# Interface mutations in a minibinder against Tbd_0687

## The starting interface

The starting design is an 82-residue helical minibinder that sits against the bacterial UPF0225 protein Tbd_0687 using helix 2, helix 3 and the loop between them. All structures, and the direction of every change in binding, are computed predictions that no measurement has confirmed.

Target sequence: MKRPVEGCTCGSGRPYEACCGRYHAGEPPADAETLMRARYSAYVRGLEAYLRASWHAATRPPTLDLDSTPRPQWIGLTVVSHAPLDATHATVEFVARYKLNGRAFRLHETSRFERVNGNWLYVDGEIRE

Starting design: QTLEEEIEALYQKMLREGASEAEIQELERLFEELRAKLLRLLAEGEEGDEEQESPEINRMFHMLVFKRPRIERAMEEARRQQ

In silico complex, binder last:
Amino acid sequence: MKRPVEGCTCGSGRPYEACCGRYHAGEPPADAETLMRARYSAYVRGLEAYLRASWHAATRPPTLDLDSTPRPQWIGLTVVSHAPLDATHATVEFVARYKLNGRAFRLHETSRFERVNGNWLYVDGEIRE
Amino acid sequence: QTLEEEIEALYQKMLREGASEAEIQELERLFEELRAKLLRLLAEGEEGDEEQESPEINRMFHMLVFKRPRIERAMEEARRQQ
């Protein structure tokens, strides 16, 4: 059965407005995994300002152009693990599935997050394999 | 040496000691060459929903989408120091 309202692209099964839409509207994520899901949905939706605002200042790009080619079609997200390392540091391991020019691929990454002044921020990530 | 390796080496040199305008322009050229190579490799394969194992394509894609913005920050900072 098709959902009467499309589920959030992060894969939670909840409608966007009740899930990542809250964070895109300004509610701070409570942990790194929640931020990571919100950032994935921001990539899907082209929300460049949200991506830059949720980026650690030390690694934040001055501009972000999500329309550069090749443009991905993001088709799924699976969170593999979330590791809170301490009160201000965490990693999130995930698999993001995407298509480029109609060909399907998967990206397996571990991303690092830091909490600064109470706000979780993305630092960087490494491809696994 | 891959394009990703060349980009990474020049990026690390830039972080340690800055970069000339020529070196910054070389980084820009390398990114465009990487993009062109990725597009060519994508055109050589078949479309479909089956996930394809391609560490090379994944590294190139990751470089262009996720690492390039951070490297461009360093390029902009290097230009201001000239």

On helix 2, L38, L39 and L42 gather around target P70. The acidic loop follows the target's basic stretch from R97 to R106, making salt bridges and backbone hydrogen bonds. Helix 3 lays F61 and F66 on a hydrophobic surface around target W74, then continues toward target P62. Each variant is compared with the working design, the best ranked up to that point.

## Along helix 3

H62Q and A78F, both on helix 3, rank worse than the starting design. Glutamine keeps histidine's packing against target L107 and I127, but trades the hydrogen bond to target E109 for one to the R106 backbone. Position 78 makes no lasting contact with either side chain, so the change at 62 is the likelier cause.

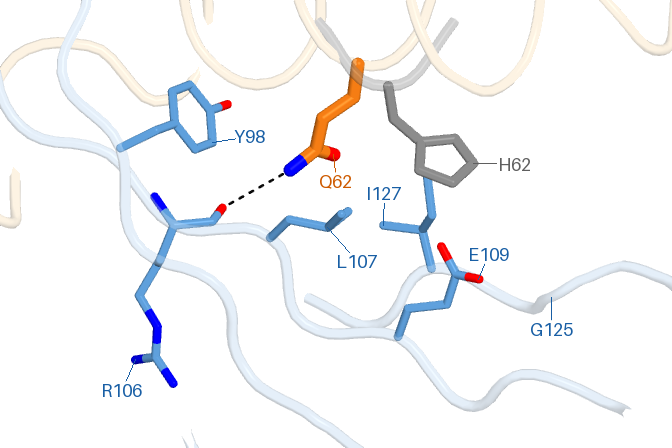
H62Q near target R106, L107, E109 and I127, with the old side chain gray, the new one orange and target residues blue. Here and below, any dashes link polar atoms that lie close in one sampled model; only those that persist from model to model count as bonds in the text.

Pairing N58Y with F66W on the same helix gives a predicted loss. Tyrosine replaces N58's hydrogen bonds to target Y98 and the R106 backbone with packing alone. W66 gives up target L107, and binder F61 loses target W74, suggesting that the larger rings disturb the fit.

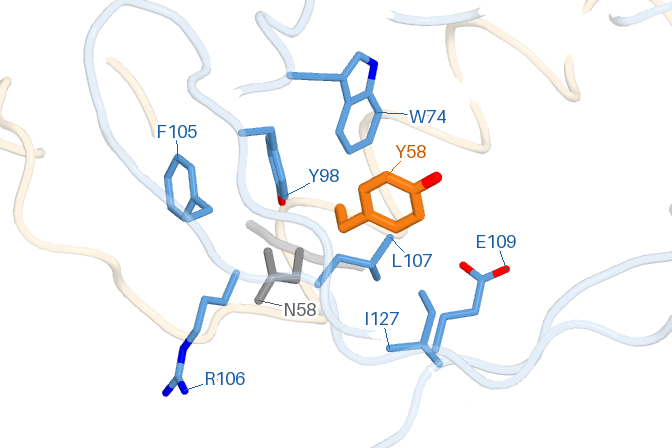
N58Y among target Y98, R106, L107 and I127.

Farther along, P69T with R70Y ranks worse. Threonine keeps target P61 but exchanges L64 for W55. Tyrosine rests against target T59 and D124 without arginine's salt bridge to the aspartate. Either mutation could be responsible.

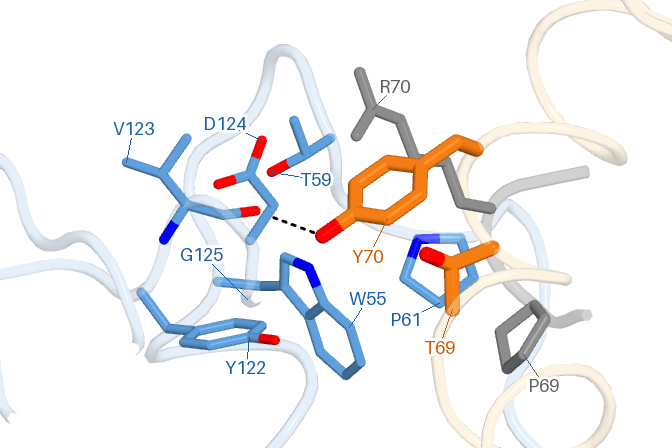
P69T and R70Y beside target W55, T59, P61 and D124.

## The acidic loop and its flanking helices

The loop mutations G45Y and Q52D bring a predicted loss. Both new residues engage target R103, but D52 lacks glutamine's packing on target F105 and its backbone pairing with A104. Binder L41 and L42 also lose their backbone hydrogen bonds to R103, so the new contacts may simply displace useful ones.

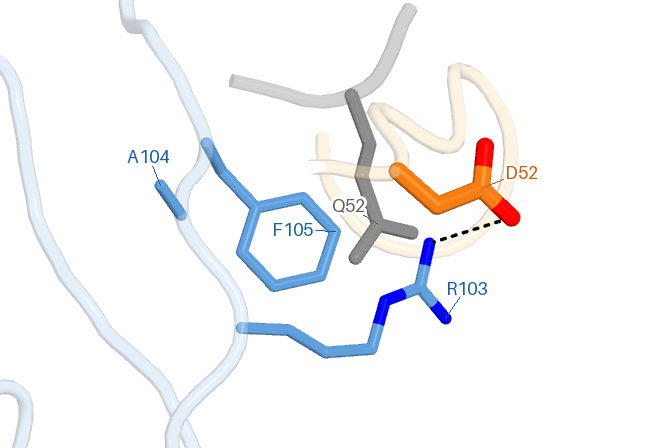
Q52D beside target R103, A104 and F105.

The variant with D49W in the loop and F61I on helix 3 ranks worse. Tryptophan forfeits the salt bridge to target K99 and finds no stable partner. Isoleucine retains target P72, Y98 and L100 but, being smaller than phenylalanine, appears unable to reach W74.

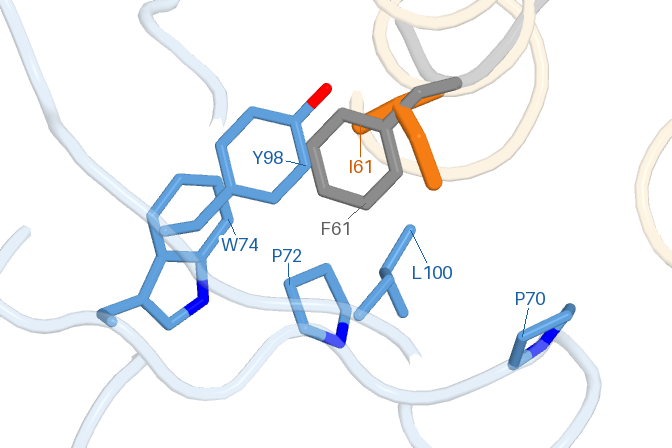
F61I among target P72, W74, Y98 and L100.

For E47N and E50F in the loop, the predicted loss is large. E47's contact with target G102 disappears, and neither replacement settles on the target. Binder D49 loses its salt bridge to target K99, and E51 its packing on target R97 and R106. Removing two negative charges plausibly loosens the loop from this basic surface.

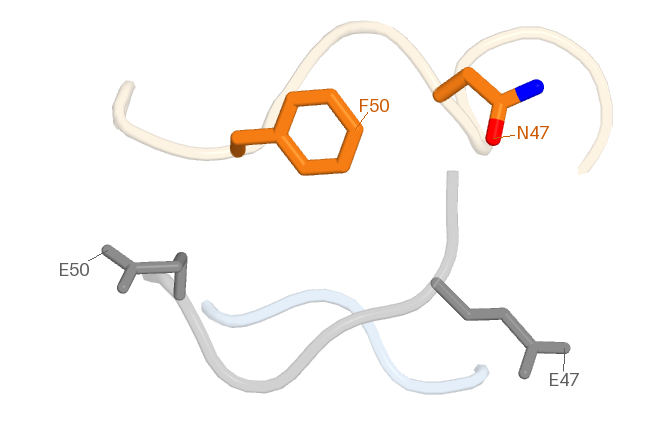
E47N and E50F, with the old binder laid onto the new pose and no target residue near enough to draw.

L42F on helix 2, combined with E46R in the loop, ranks far worse. Leucine nestles among target P70, L100, N101 and F105, whereas the variant cannot be placed reliably, leaving its contacts unknown. Crowding by the ring and repulsion between R46 and target R103 are both possible.

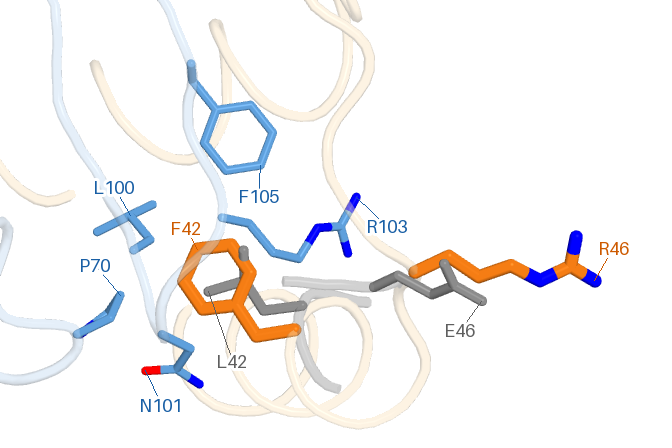
L42F and E46R laid onto the earlier design's pose, near target P70, L100, R103 and F105.

## The aromatic face of helix 3

H62Y with R70S on helix 3 ranks better. Tyrosine preserves the contacts with target L107, E109 and I127 and adds a hydrogen bond to the G125 backbone, probably through its longer reach. Serine gives up the salt bridge to target D124 but hydrogen-bonds to the T59 backbone, so that bridge seems dispensable. Their contributions cannot be separated, and both enter the working design.

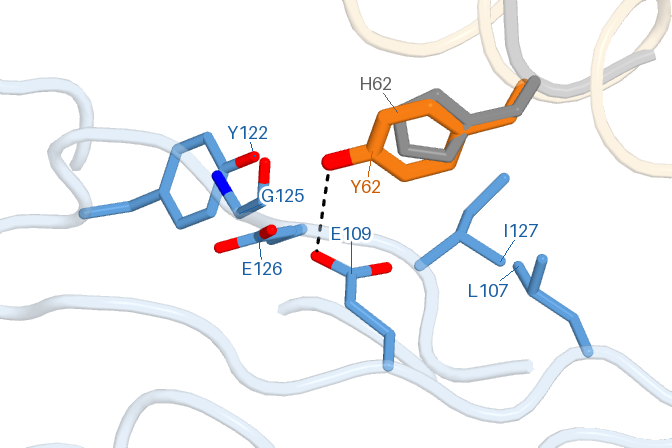
H62Y beside target L107, E109, G125 and I127.

Y11R on helix 1 and F66M on helix 3 produce a predicted loss. Position 11 stays out of the interface. Methionine touches only target Y43, where phenylalanine also covers W74 and L107, which points to reduced hydrophobic coverage as the cost.

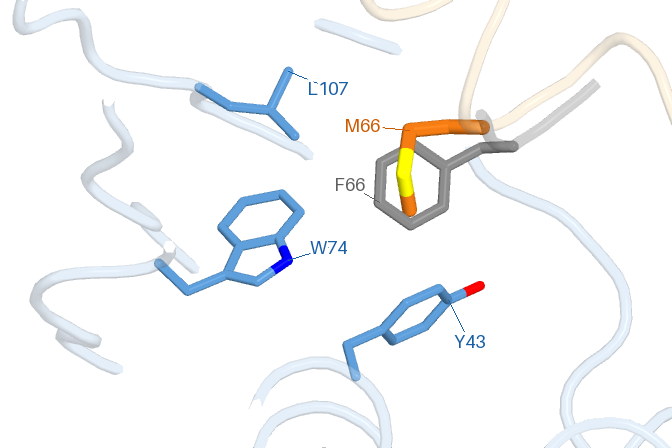
F66M with target Y43, W74 and L107.

The adjacent mutations F61H and Y62Q rank far worse. H61 gains a hydrogen bond to target Y98 but leaves P72 and W74, while Q62 loses the bonds to target E109 and G125. Helix 2 sheds contacts too. The new polar interactions seem a poor exchange for the fit of the two original rings.

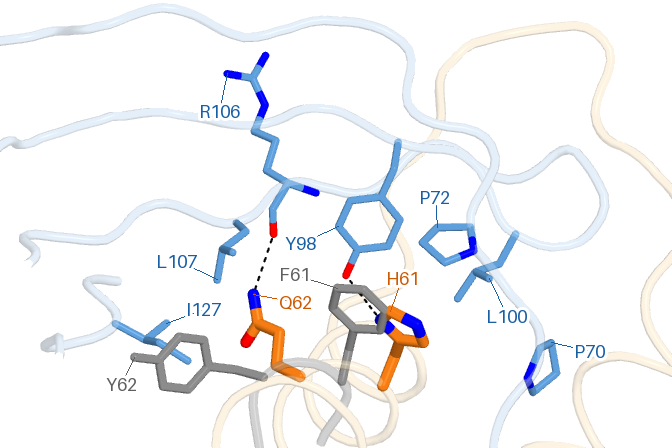
F61H and Y62Q near target P72, Y98, R106 and L107.

E51D in the loop and F61R on helix 3 give a large predicted loss. No dependable bound arrangement emerges for comparison. Arginine would put a charge into the hydrophobic site that F61 fills, and aspartate may be too short to keep E51's salt bridges with target R97 and R106.

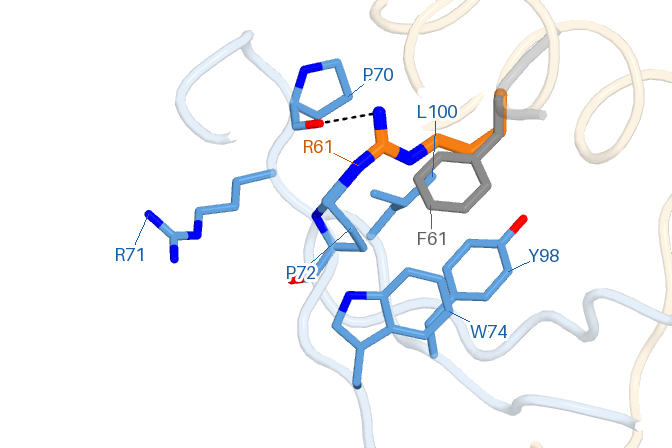
F61R with target P72, W74, Y98 and L100.

## Around target R103, W74 and P62

Q52E and S54H in the loop yield a predicted gain. Glutamate turns the hydrogen bond with target R103 into a salt bridge while keeping the A104 backbone pairing and F105 packing. The earlier aspartate lost both, suggesting that length matters alongside charge. H54 lies against target F105, as serine did. Both mutations are carried forward.

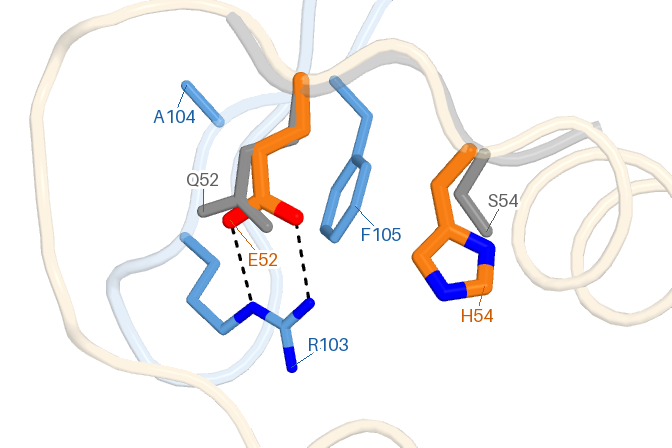
Q52E and S54H beside target R103, A104 and F105.

On helix 3, V65F with F66I ranks better. Valine touches only target T69, whereas F65 reaches Y43, L66, P72 and W74. I66 retains just target Y43, like the earlier methionine, but here the neighboring ring appears to compensate by covering W74. The pair joins the working design.

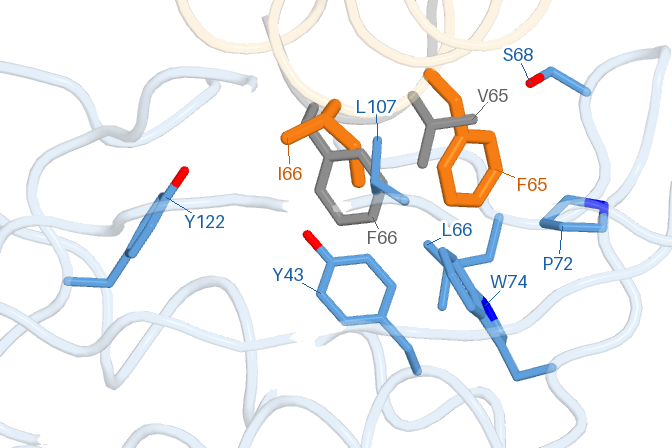
V65F and F66I among target Y43, L66, P72 and W74.

Combining L38F on helix 2 with R73Y on helix 3 brings a large predicted loss. F38 keeps target P70 and adds L100. Y73 rests on target P62 but lacks arginine's hydrogen bonds to the A57 and R60 backbone, which may anchor this end of the helix.

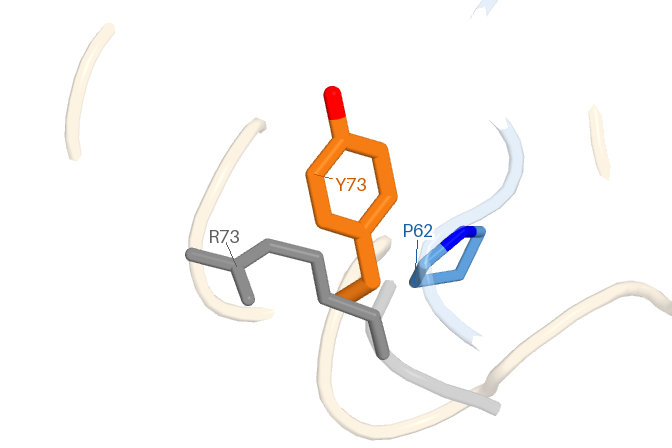
R73Y near target P62, with the old binder laid onto the new pose.

With G45W in the loop and F61W on helix 3, the design ranks far worse. W61 keeps phenylalanine's partners and adds a hydrogen bond to the target P70 backbone, while W45 lies against target R103 and F105. However, binder E47 and G48 release target G102, and L41 loses its bond to R103. Replacing the flexible glycine may distort the loop.

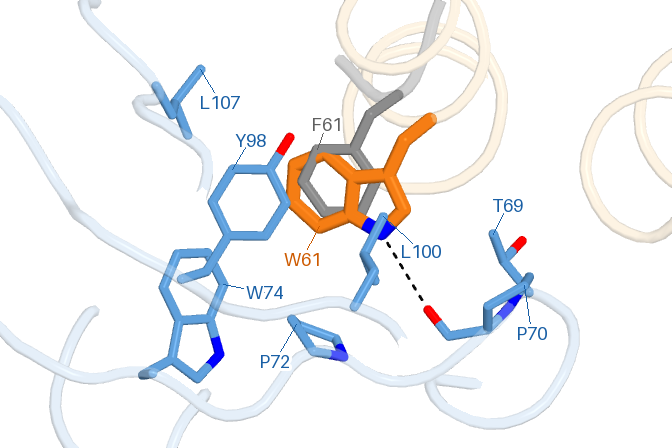
F61W among target P70, P72, W74, Y98 and L100.

The loop pair G45D and E47H ranks worse. Aspartate forms a salt bridge with target R103, which glycine only grazes, but H47 loses glutamate's contact with target G102. Binder G48 and D49 also lose their bonds to target G102 and K99, respectively, again suggesting an unseated loop.

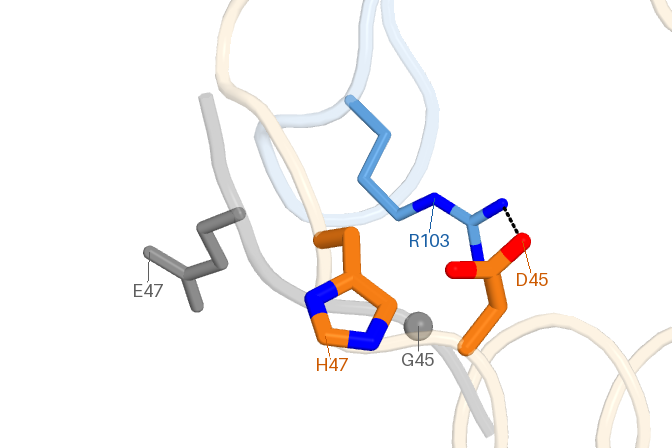
E47H and G45D near target R103, with the old binder laid onto the new pose.

E52K in the loop and Y62E on helix 3 lead to a large predicted loss. Lysine loses the salt bridge to target R103 and the backbone pairing with A104. E62 still touches target L107 and I127 but makes none of tyrosine's hydrogen bonds. Each may also be repelled by a like charge, target R103 and E109 respectively.

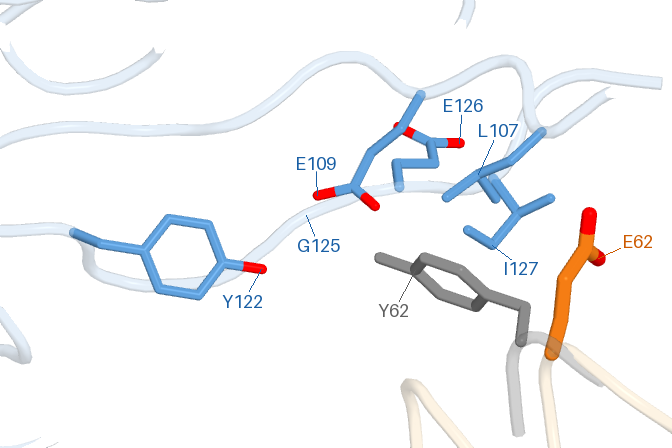
Y62E beside target L107, E109, G125 and I127.

I66W and E72M on helix 3 rank worse. Tryptophan extends from target Y43 to W74 and L107, and methionine packs against target P62, which glutamate hardly reaches. Yet binder N58 loses its bond to target R106, R59 its salt bridge to target E129, and F61 its contact with W74. That last loss accompanies both W66 variants and may reflect crowding.

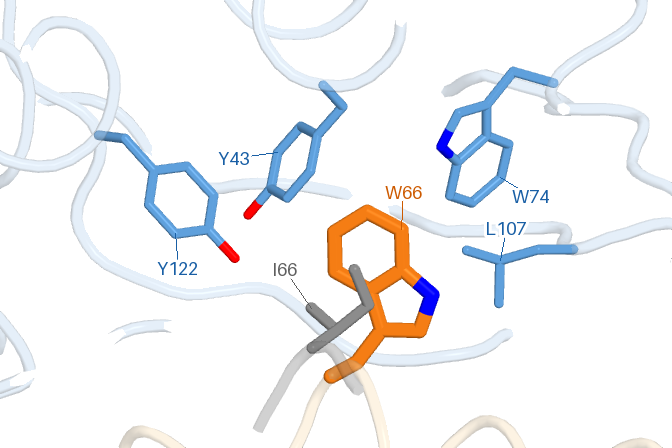
I66W with target Y43, W74, L107 and Y122.

## The complete interface

The best design carries Q52E, S54H, H62Y, V65F, F66I and R70S. It ranks far better than the start, and its interface is predicted with confidence.

Final design: QTLEEEIEALYQKMLREGASEAEIQELERLFEELRAKLLRLLAEGEEGDEEEEHPEINRMFYMLFIKRPSIERAMEEARRQQ

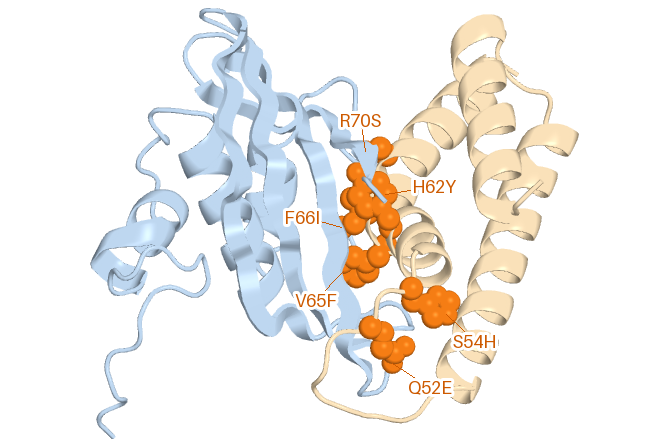
The final complex, with the target pale blue, the binder pale orange and side chains that differ from the start as orange spheres.

Because the mutations come in pairs, preferences at single positions are inferences. On helix 3, the predictions favor phenylalanines at 61 and 65 around target W74, with a compact isoleucine at 66 once F65 is present. They also favor side chains that hydrogen-bond to the target backbone: asparagine at 58, tyrosine at 62, serine at 70 and arginine at 73.

Elsewhere, the predictions favor keeping L42 on helix 2 and an acidic loop, with G45 retained, E47 against target G102, and D49, E51 and E52 paired with the target's lysine and arginines. They disfavor removing or reversing those charges, placing polar residues at 61 or tryptophan at 66, and adding contacts at the expense of the loop's backbone hydrogen bonds.